# Designing a helical minibinder against an MmcQ/YjbR protein

A tryptophan in a loop marks one edge of the binding site on this target, an MmcQ/YjbR family DNA-binding protein from Bacteroidota. A 65-residue minibinder lies against it. All structures and binding effects described here are predicted by computation, not measured.

Target sequence: MTIEELQDICRELPGVTEDIKWENDLCFCVESKIFLVVGLNQSPATASFKATPEEFAAMTERSGFAPAPYLARHHWVLAKSIHHLTRQEWAQHARKAYELVVAKLPKKVQQALQQR

Starting binder: QEEEEEDEEAENQLMLALEILLEEAESGGNSALAKEIRRIIRILRRIRRKRRRERRRRLRARRQR

The predicted pose of the binder on its target:
């Protein structure tokens, strides 16, 4: 699992953009709202993503995962290495994180994203 | 030295968290909280810019030795 593979996964989601914030954080966004972040300052790279409460509870009990710093109350999960999940698992989590953010957007925006 | 690099990483984690918390405040309609978070982010950006300027001056001084 590489950073380029994660970029490919996120690029398949409608309306996703990338931005480097704070010099070391590769942020994947939809409508300028962050849903998944890669920490480039680590080797191997880390990643954090928005999760459902159920997903958060299950994942933060697994070795190699923790509540994201400052963001536990918002159910963000930190993967301590991008290698702790397969490509397929990353695709599932990235899509879920994306969907959670999109669900809070105005319905017209949601419909526009779905029509590509 | 190495402590400065760890401080910058901790600062990056805080800045990222603040950005995400700002988004949550905006989504929840808490405009007062959003304004306060924006103010904090601006202060931290100013501090970071000042720190980078100082680091460049120290590196330049070392090369002249």
């Amino acid at each position: 699992m590489t950073i380029e593979e994660l970029q490919d996964i996120c690029r398949e989601l409608p309306g996703v953009t990338e931005d480097i914030k704070w010099e070391n954080d590769l942020c994947f966004c939809v409508e300028s709202k962050i849903f998944l972040v890669v920490g480039l300052n680590q080797s191997p790279a880390t990643a954090s993503f928005k999760a459902t409460p159920e997903e958060f509870a299950a994942m933060t009990e697994r070795s190699g995962f923790a509540p994201a710093p400052y963001l536990a109350r918002h159910h963000w999960v930190l993967a301590k290495s991008i290698h702790h999940l397969t490509r397929q698992e990353w695709a599932q989590h990235a899509r879920k994180a994306y969907e959670l953010v999109v669900a809070k957007l105005p319905k017209k925006v949601q419909q526009a994203l779905q029509q590509r | 030295q190495e402590e400065e690099e760890e401080d910058e990483e901790a600062e990056n984690q805080l800045m990222l968290a603040l950005e995400i918390l700002l988004e949550e405040a905006e989504s929840g309609g808490n405009s007062a909280l959003a304004k306060e978070i924006r103010r904090i982010i601006r202060i931290l950006r100013r501090i970071r810019r000042k720190r980078r300027r100082e680091r460049r001056r120290r590196l330049r001084a070392r090369r002249q030795r």

The tryptophan is target W22. The site continues across target I34, V37, Y70, L71 and W76, bordered by lysines. Binder helix 1 covers this surface, while arginines on helix 2 reach the tryptophan loop. Each design is compared with the template, the best binder so far, and mutations always refer to the binder.

## 1. E19D

Binder E19, on helix 1, lies against target K21 and I34 and forms a salt bridge with the lysine. With aspartate here, the design ranks about the same, and the template stays. D19 gives up those partners but touches and hydrogen-bonds to target W22, which may offset the loss.

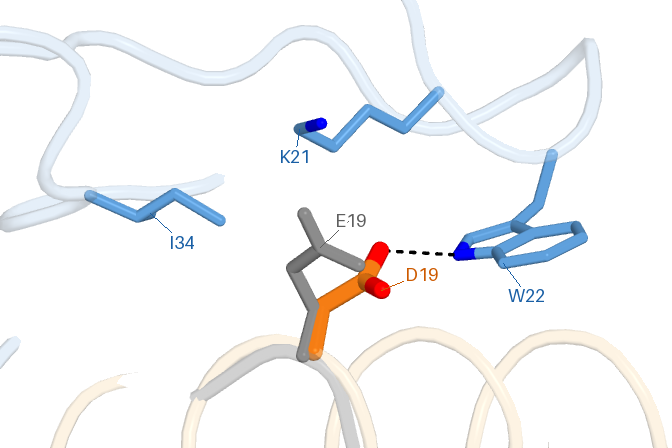
E19D near target K21, W22 and I34, with the old side chain gray, the new one orange and target residues blue. In every panel, a dashed line is a polar contact in that particular model; some don't hold up in repeat predictions, and the text doesn't count them.

## 2. M15L/S27F

On helix 1, M15 rests on target W22, and S27 only grazes target K104. The double mutant is expected to be a much stronger binder and becomes the template. L15 keeps the tryptophan contact, F27 still just brushes the lysine, and binder R48 gains a salt bridge to target E23. Both new residues are hydrophobic and suit a helix, but the contacts hardly explain so large a gain, and neither mutation can be credited alone.

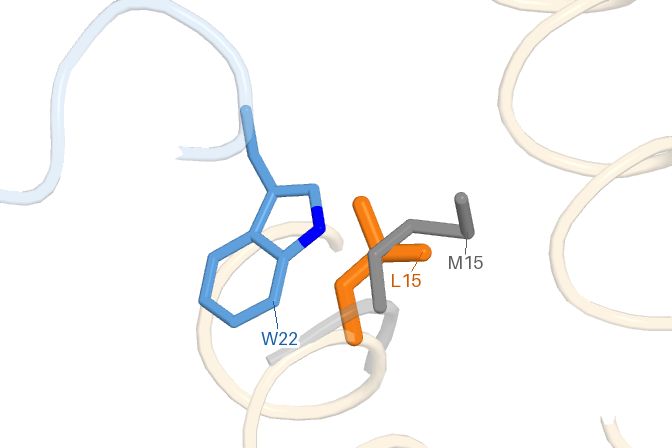
M15L beside target W22.

## 3. E9M/R45F

E9, early in helix 1, touches target Q42, while R45 on helix 2 scarcely reaches target W22 and E23. The calculation has no real preference, so the template is retained. M9 keeps the glutamine contact and F45 settles on the tryptophan. Gains and losses elsewhere, including a lost salt bridge from binder E24 to target K104, may leave the balance even.

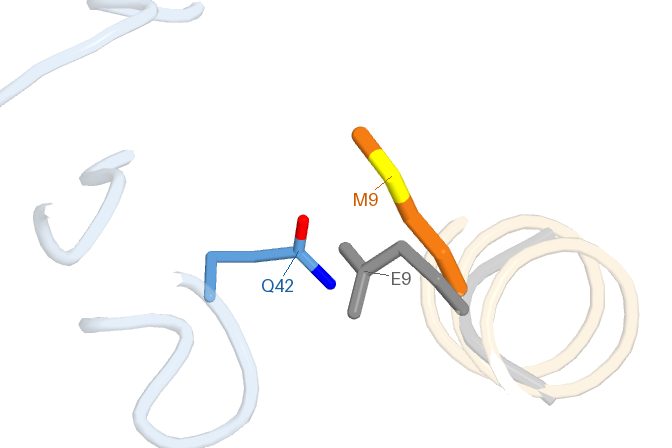
E9M beside target Q42.

## 4. E8S

E8 on helix 1 has no lasting contact with the target. Serine here is expected to hurt and is not kept. S8 finds no partner either, but binder N12 loses target D25 and binder L16 loses target L71, while other contacts form. Serine's lower helix propensity may be responsible, since a residue can support an interface without touching it.

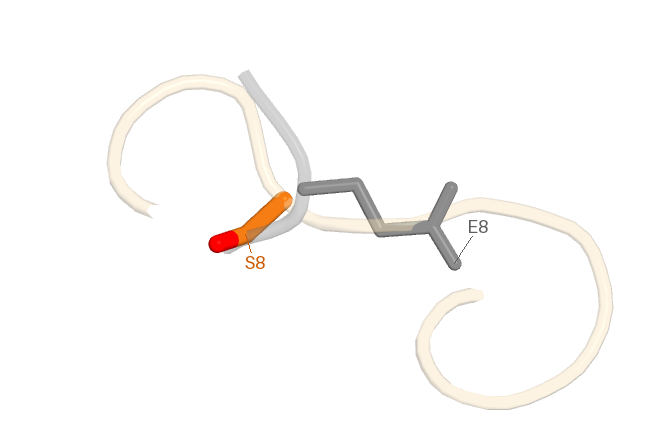
E8S, with no target residue close enough to be drawn.

## 5. R48K

From helix 2, R48 hydrogen-bonds to the backbone of target W22 and pairs with target E23. The lysine version ranks worse and is set aside. K48 leans on the tryptophan but makes neither polar interaction, and binder R45 comes near the like charge of target K21. Positive charge alone seems insufficient, perhaps because arginine's branched head can serve two partners at once.

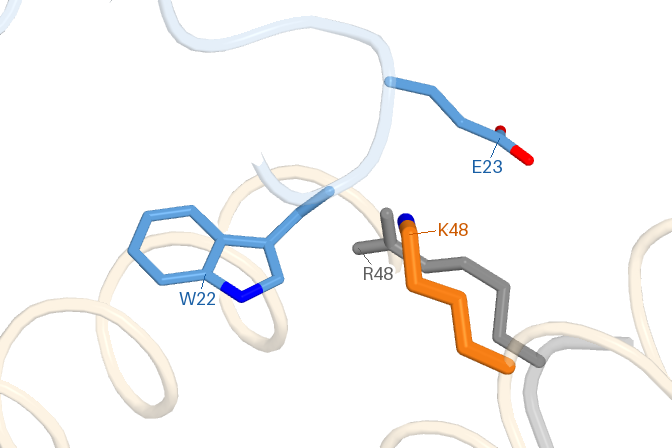
R48K beside target W22 and E23.

## 6. R45I

Binder R45 makes only glancing contact with target W22 and E23. Isoleucine is expected to make little difference, and the template stands. I45 sits against both residues and hydrogen bonds appear along helix 1, but the salt bridges from binder E24 and R48 to target K104 and E23, respectively, disappear. As with F45, closer packing brings no net benefit.

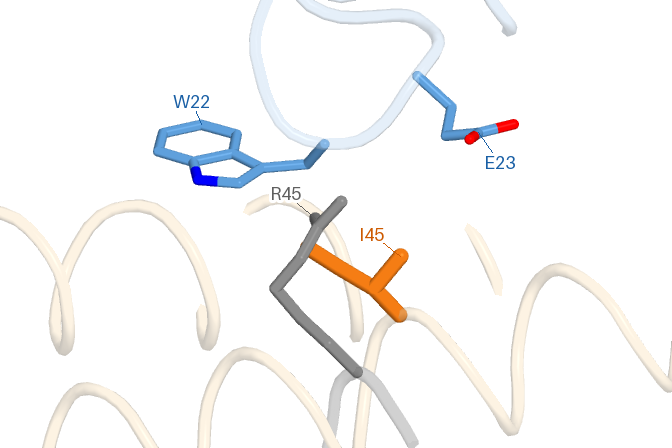
R45I beside target W22 and E23.

## 7. E23Y/F27Y

Binder E23, on helix 1, rests on target K33 and hydrogen-bonds to the backbone of target I34; binder F27 skims target K104. The two tyrosines are strongly disfavored by the calculation and are dropped. The binder adopts another pose, with Y23 on target L78 and Y27 against target Q42, hydrogen-bonded to the backbone of target S43. Losing the original bond to the strand may contribute, though the mutations cannot be separated.

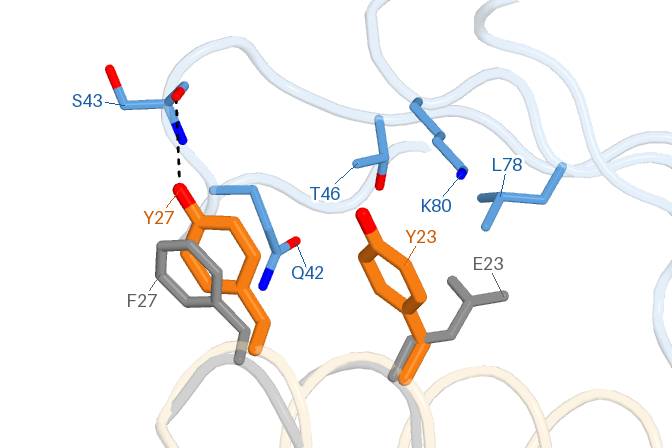
E23Y/F27Y near target Q42, S43, T46, L78 and K80, with the old binder laid onto the new pose.

## 8. N12G/I20W

On helix 1, N12 touches target D25, and I20 nestles against target L71 and W76. This design is expected to be a far weaker binder and is discarded. No reliable pose emerges. Tryptophan may be too large for that hydrophobic patch, and glycine may loosen the helix; either could suffice.

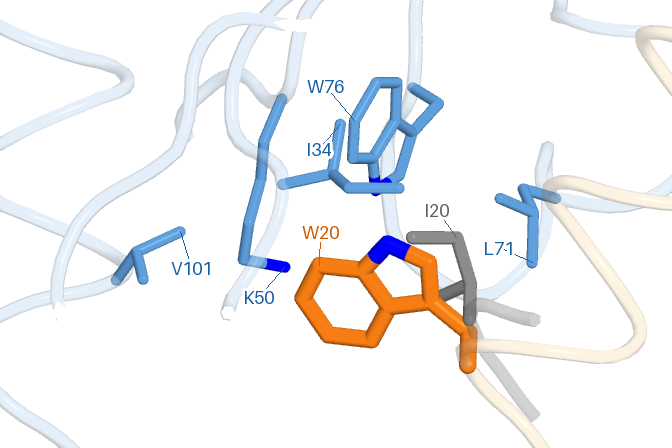
I20W among target I34, K50, L71, W76 and V101.

## 9. E19T/R52E

In the template, E19 lies on target W22 and I34, and R52 on helix 2 contacts target E23. The pair ranks worse and is not carried forward. T19 reaches only the tryptophan, and E52 has no steady partner. Shortening position 19 may cost packing, while the charge reversal probably suits the nearby target glutamate poorly.

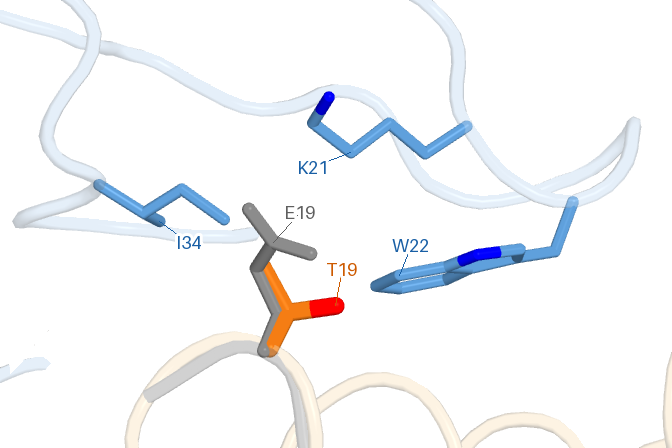
E19T near target K21, W22 and I34.

## 10. E19Q

Binder E19, spanning target W22 and I34, now becomes glutamine. The mutation is favored by the calculation and enters the template. Q19 keeps both contacts, and binder I20 gains target I34, although binder L16 loses target L71. Unlike aspartate or threonine, glutamine preserves the reach of glutamate, and its neutral amide is probably easier to place against hydrophobic groups.

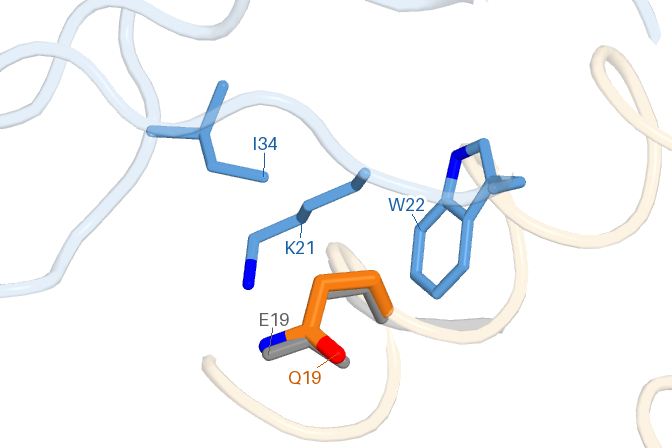
E19Q near target K21, W22 and I34.

## 11. L15F

Binder L15 sits on target W22. With phenylalanine, the design is expected to be a weaker binder, so leucine stays. F15 still touches the tryptophan, but binder R45 loses it and binder I20 loses target I34. The larger ring may disturb the neighboring fit, a cost that a new salt bridge from binder R52 to target E23 apparently fails to repay.

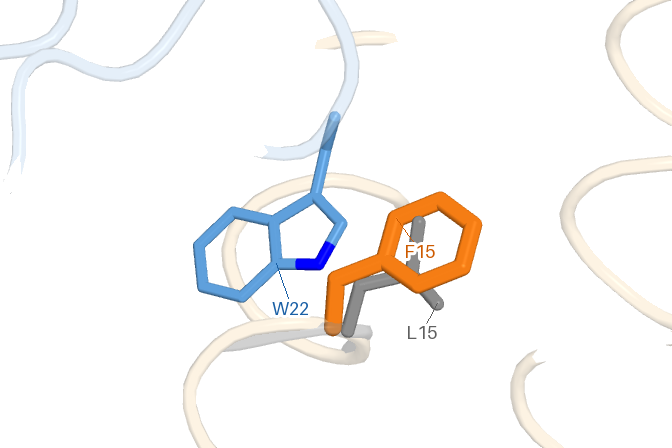
L15F beside target W22.

## 12. A17L/L21N

On helix 1, the small A17 fits against target Y70 and L71, and L21 touches target H74. The design ranks far worse and leaves the template in place. The calculation cannot position it with confidence. Leucine may crowd a close approach, while asparagine removes hydrophobic surface a turn away, and their shares of the damage are unknown.

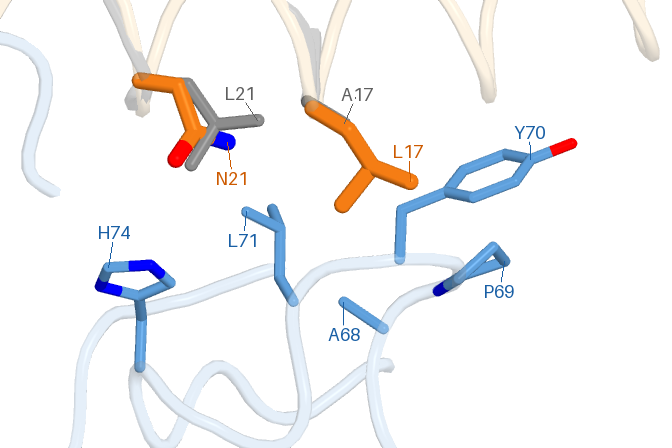
A17L/L21N near target A68, P69, Y70, L71 and H74, with the variant laid onto the earlier design's pose.

## 13. E23R/R48A

Binder E23 holds target K33 and the backbone of target I34, while binder R48 holds target E23 and the backbone of target W22. Together the mutations are expected to hurt, and neither is kept. The pose shifts, with R23 pairing with target D25 and A48 left without a partner. Removing polar anchors from both helices plausibly lets the binder move.

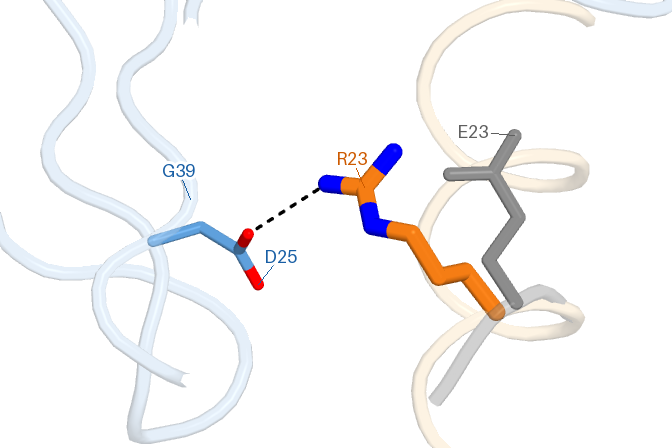
E23R near target D25 and G39, with the old binder laid onto the new pose.

## 14. Q19A/L21I

Binder Q19 covers target W22 and I34, and binder L21 meets target H74. The calculation disfavors this combination, and the template is unchanged. A19 retains only the tryptophan, while I21 touches target L71 in place of the histidine. Lost reach at either position could explain the result.

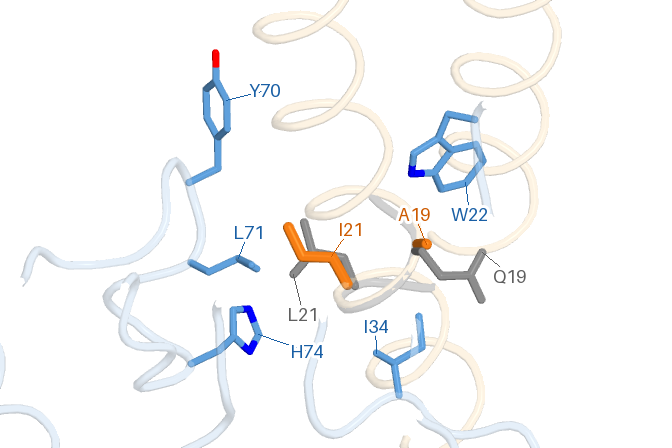
Q19A/L21I near target W22, I34, Y70, L71 and H74.

## 15. E9I

Binder E9 lies against target Q42. Isoleucine ranks worse and is not adopted. I9 only grazes target N41, and contacts shift along the helix, with target P69, W22 and H74 each losing a partner as others form. Methionine kept the Q42 contact in design 3, so branching and shorter reach may matter more than lost charge.

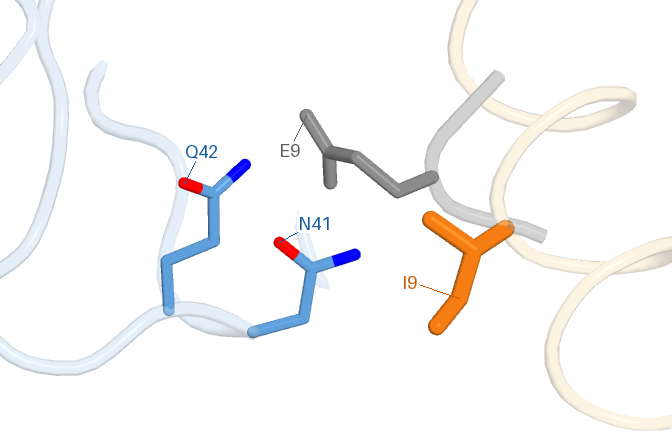
E9I near target N41 and Q42.

## 16. L21F/E23Q

Binder L21 touches target H74, while binder E23 lies on target K33 and bonds to the backbone of target I34. The design is expected to be a stronger binder and becomes the template. F21 spans target L71 and H74, and Q23 keeps the old interactions while also packing against target I34. Binder E26 gains a salt bridge to target K33, though binder R48 loses its bridge to target E23. Broader packing with the backbone bond intact is a plausible reason, but neither mutation is tested alone.

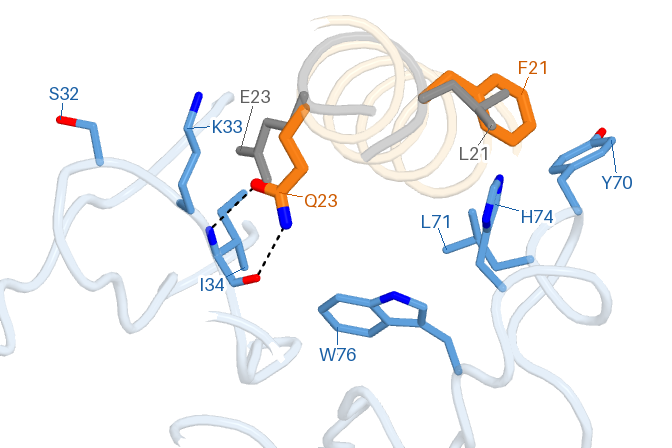
L21F/E23Q near target S32, K33, I34, Y70, L71, H74 and W76.

## What the target wants from a binder

The best design overall is design 16, which carries M15L/E19Q/L21F/E23Q/S27F. It ranks far better than the starting binder, and its interface is predicted with confidence.

Final binder: QEEEEEDEEAENQLLLALQIFLQEAEFGGNSALAKEIRRIIRILRRIRRKRRRERRRRLRARRQR

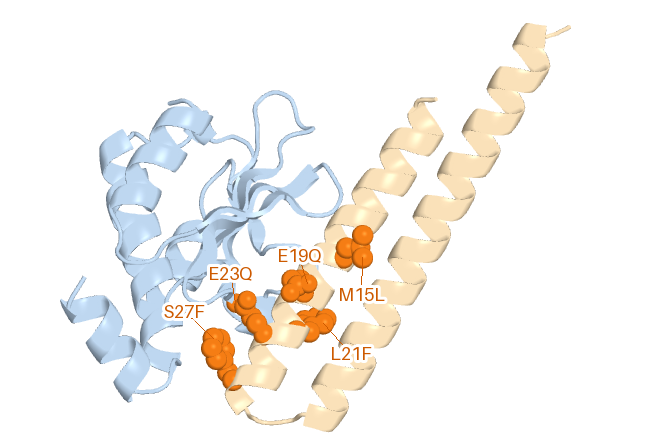
The final complex, with the target pale blue, the binder pale orange and side chains that differ from the start as orange spheres.

The predictions favor a closely fitted hydrophobic face on binder helix 1. Leucine at 15 suits target W22 better than phenylalanine does, and binder L14 and L16 cover target Y70 and V37. A small residue at 17 and a medium aliphatic one at 20 fit around target L71, with an aromatic ring at 21 reaching target H74. Phenylalanine at 27 lies on target K33 and K104. Most of these preferences come from paired mutations or contacts alone and remain tentative.

Beside that face, the calculation favors long polar side chains: glutamine at 19 across target K21, W22 and I34, and glutamine or glutamate at 23 to bond to the backbone of target I34. Binder E24 pairs with target K50 and K104, and binder E26 with target K33. On helix 2, arginines at 48 and 52 are worth keeping near target E23, although only R52 forms that salt bridge in the final model. Position 45 is tolerant.

The predictions argue against serine at 8, isoleucine at 9 and lysine at 48. They also warn, through paired mutations, against added bulk at 17 or 20, glycine at 12, asparagine at 21, and tyrosine or arginine at 23, all of which accompany a lost or altered pose.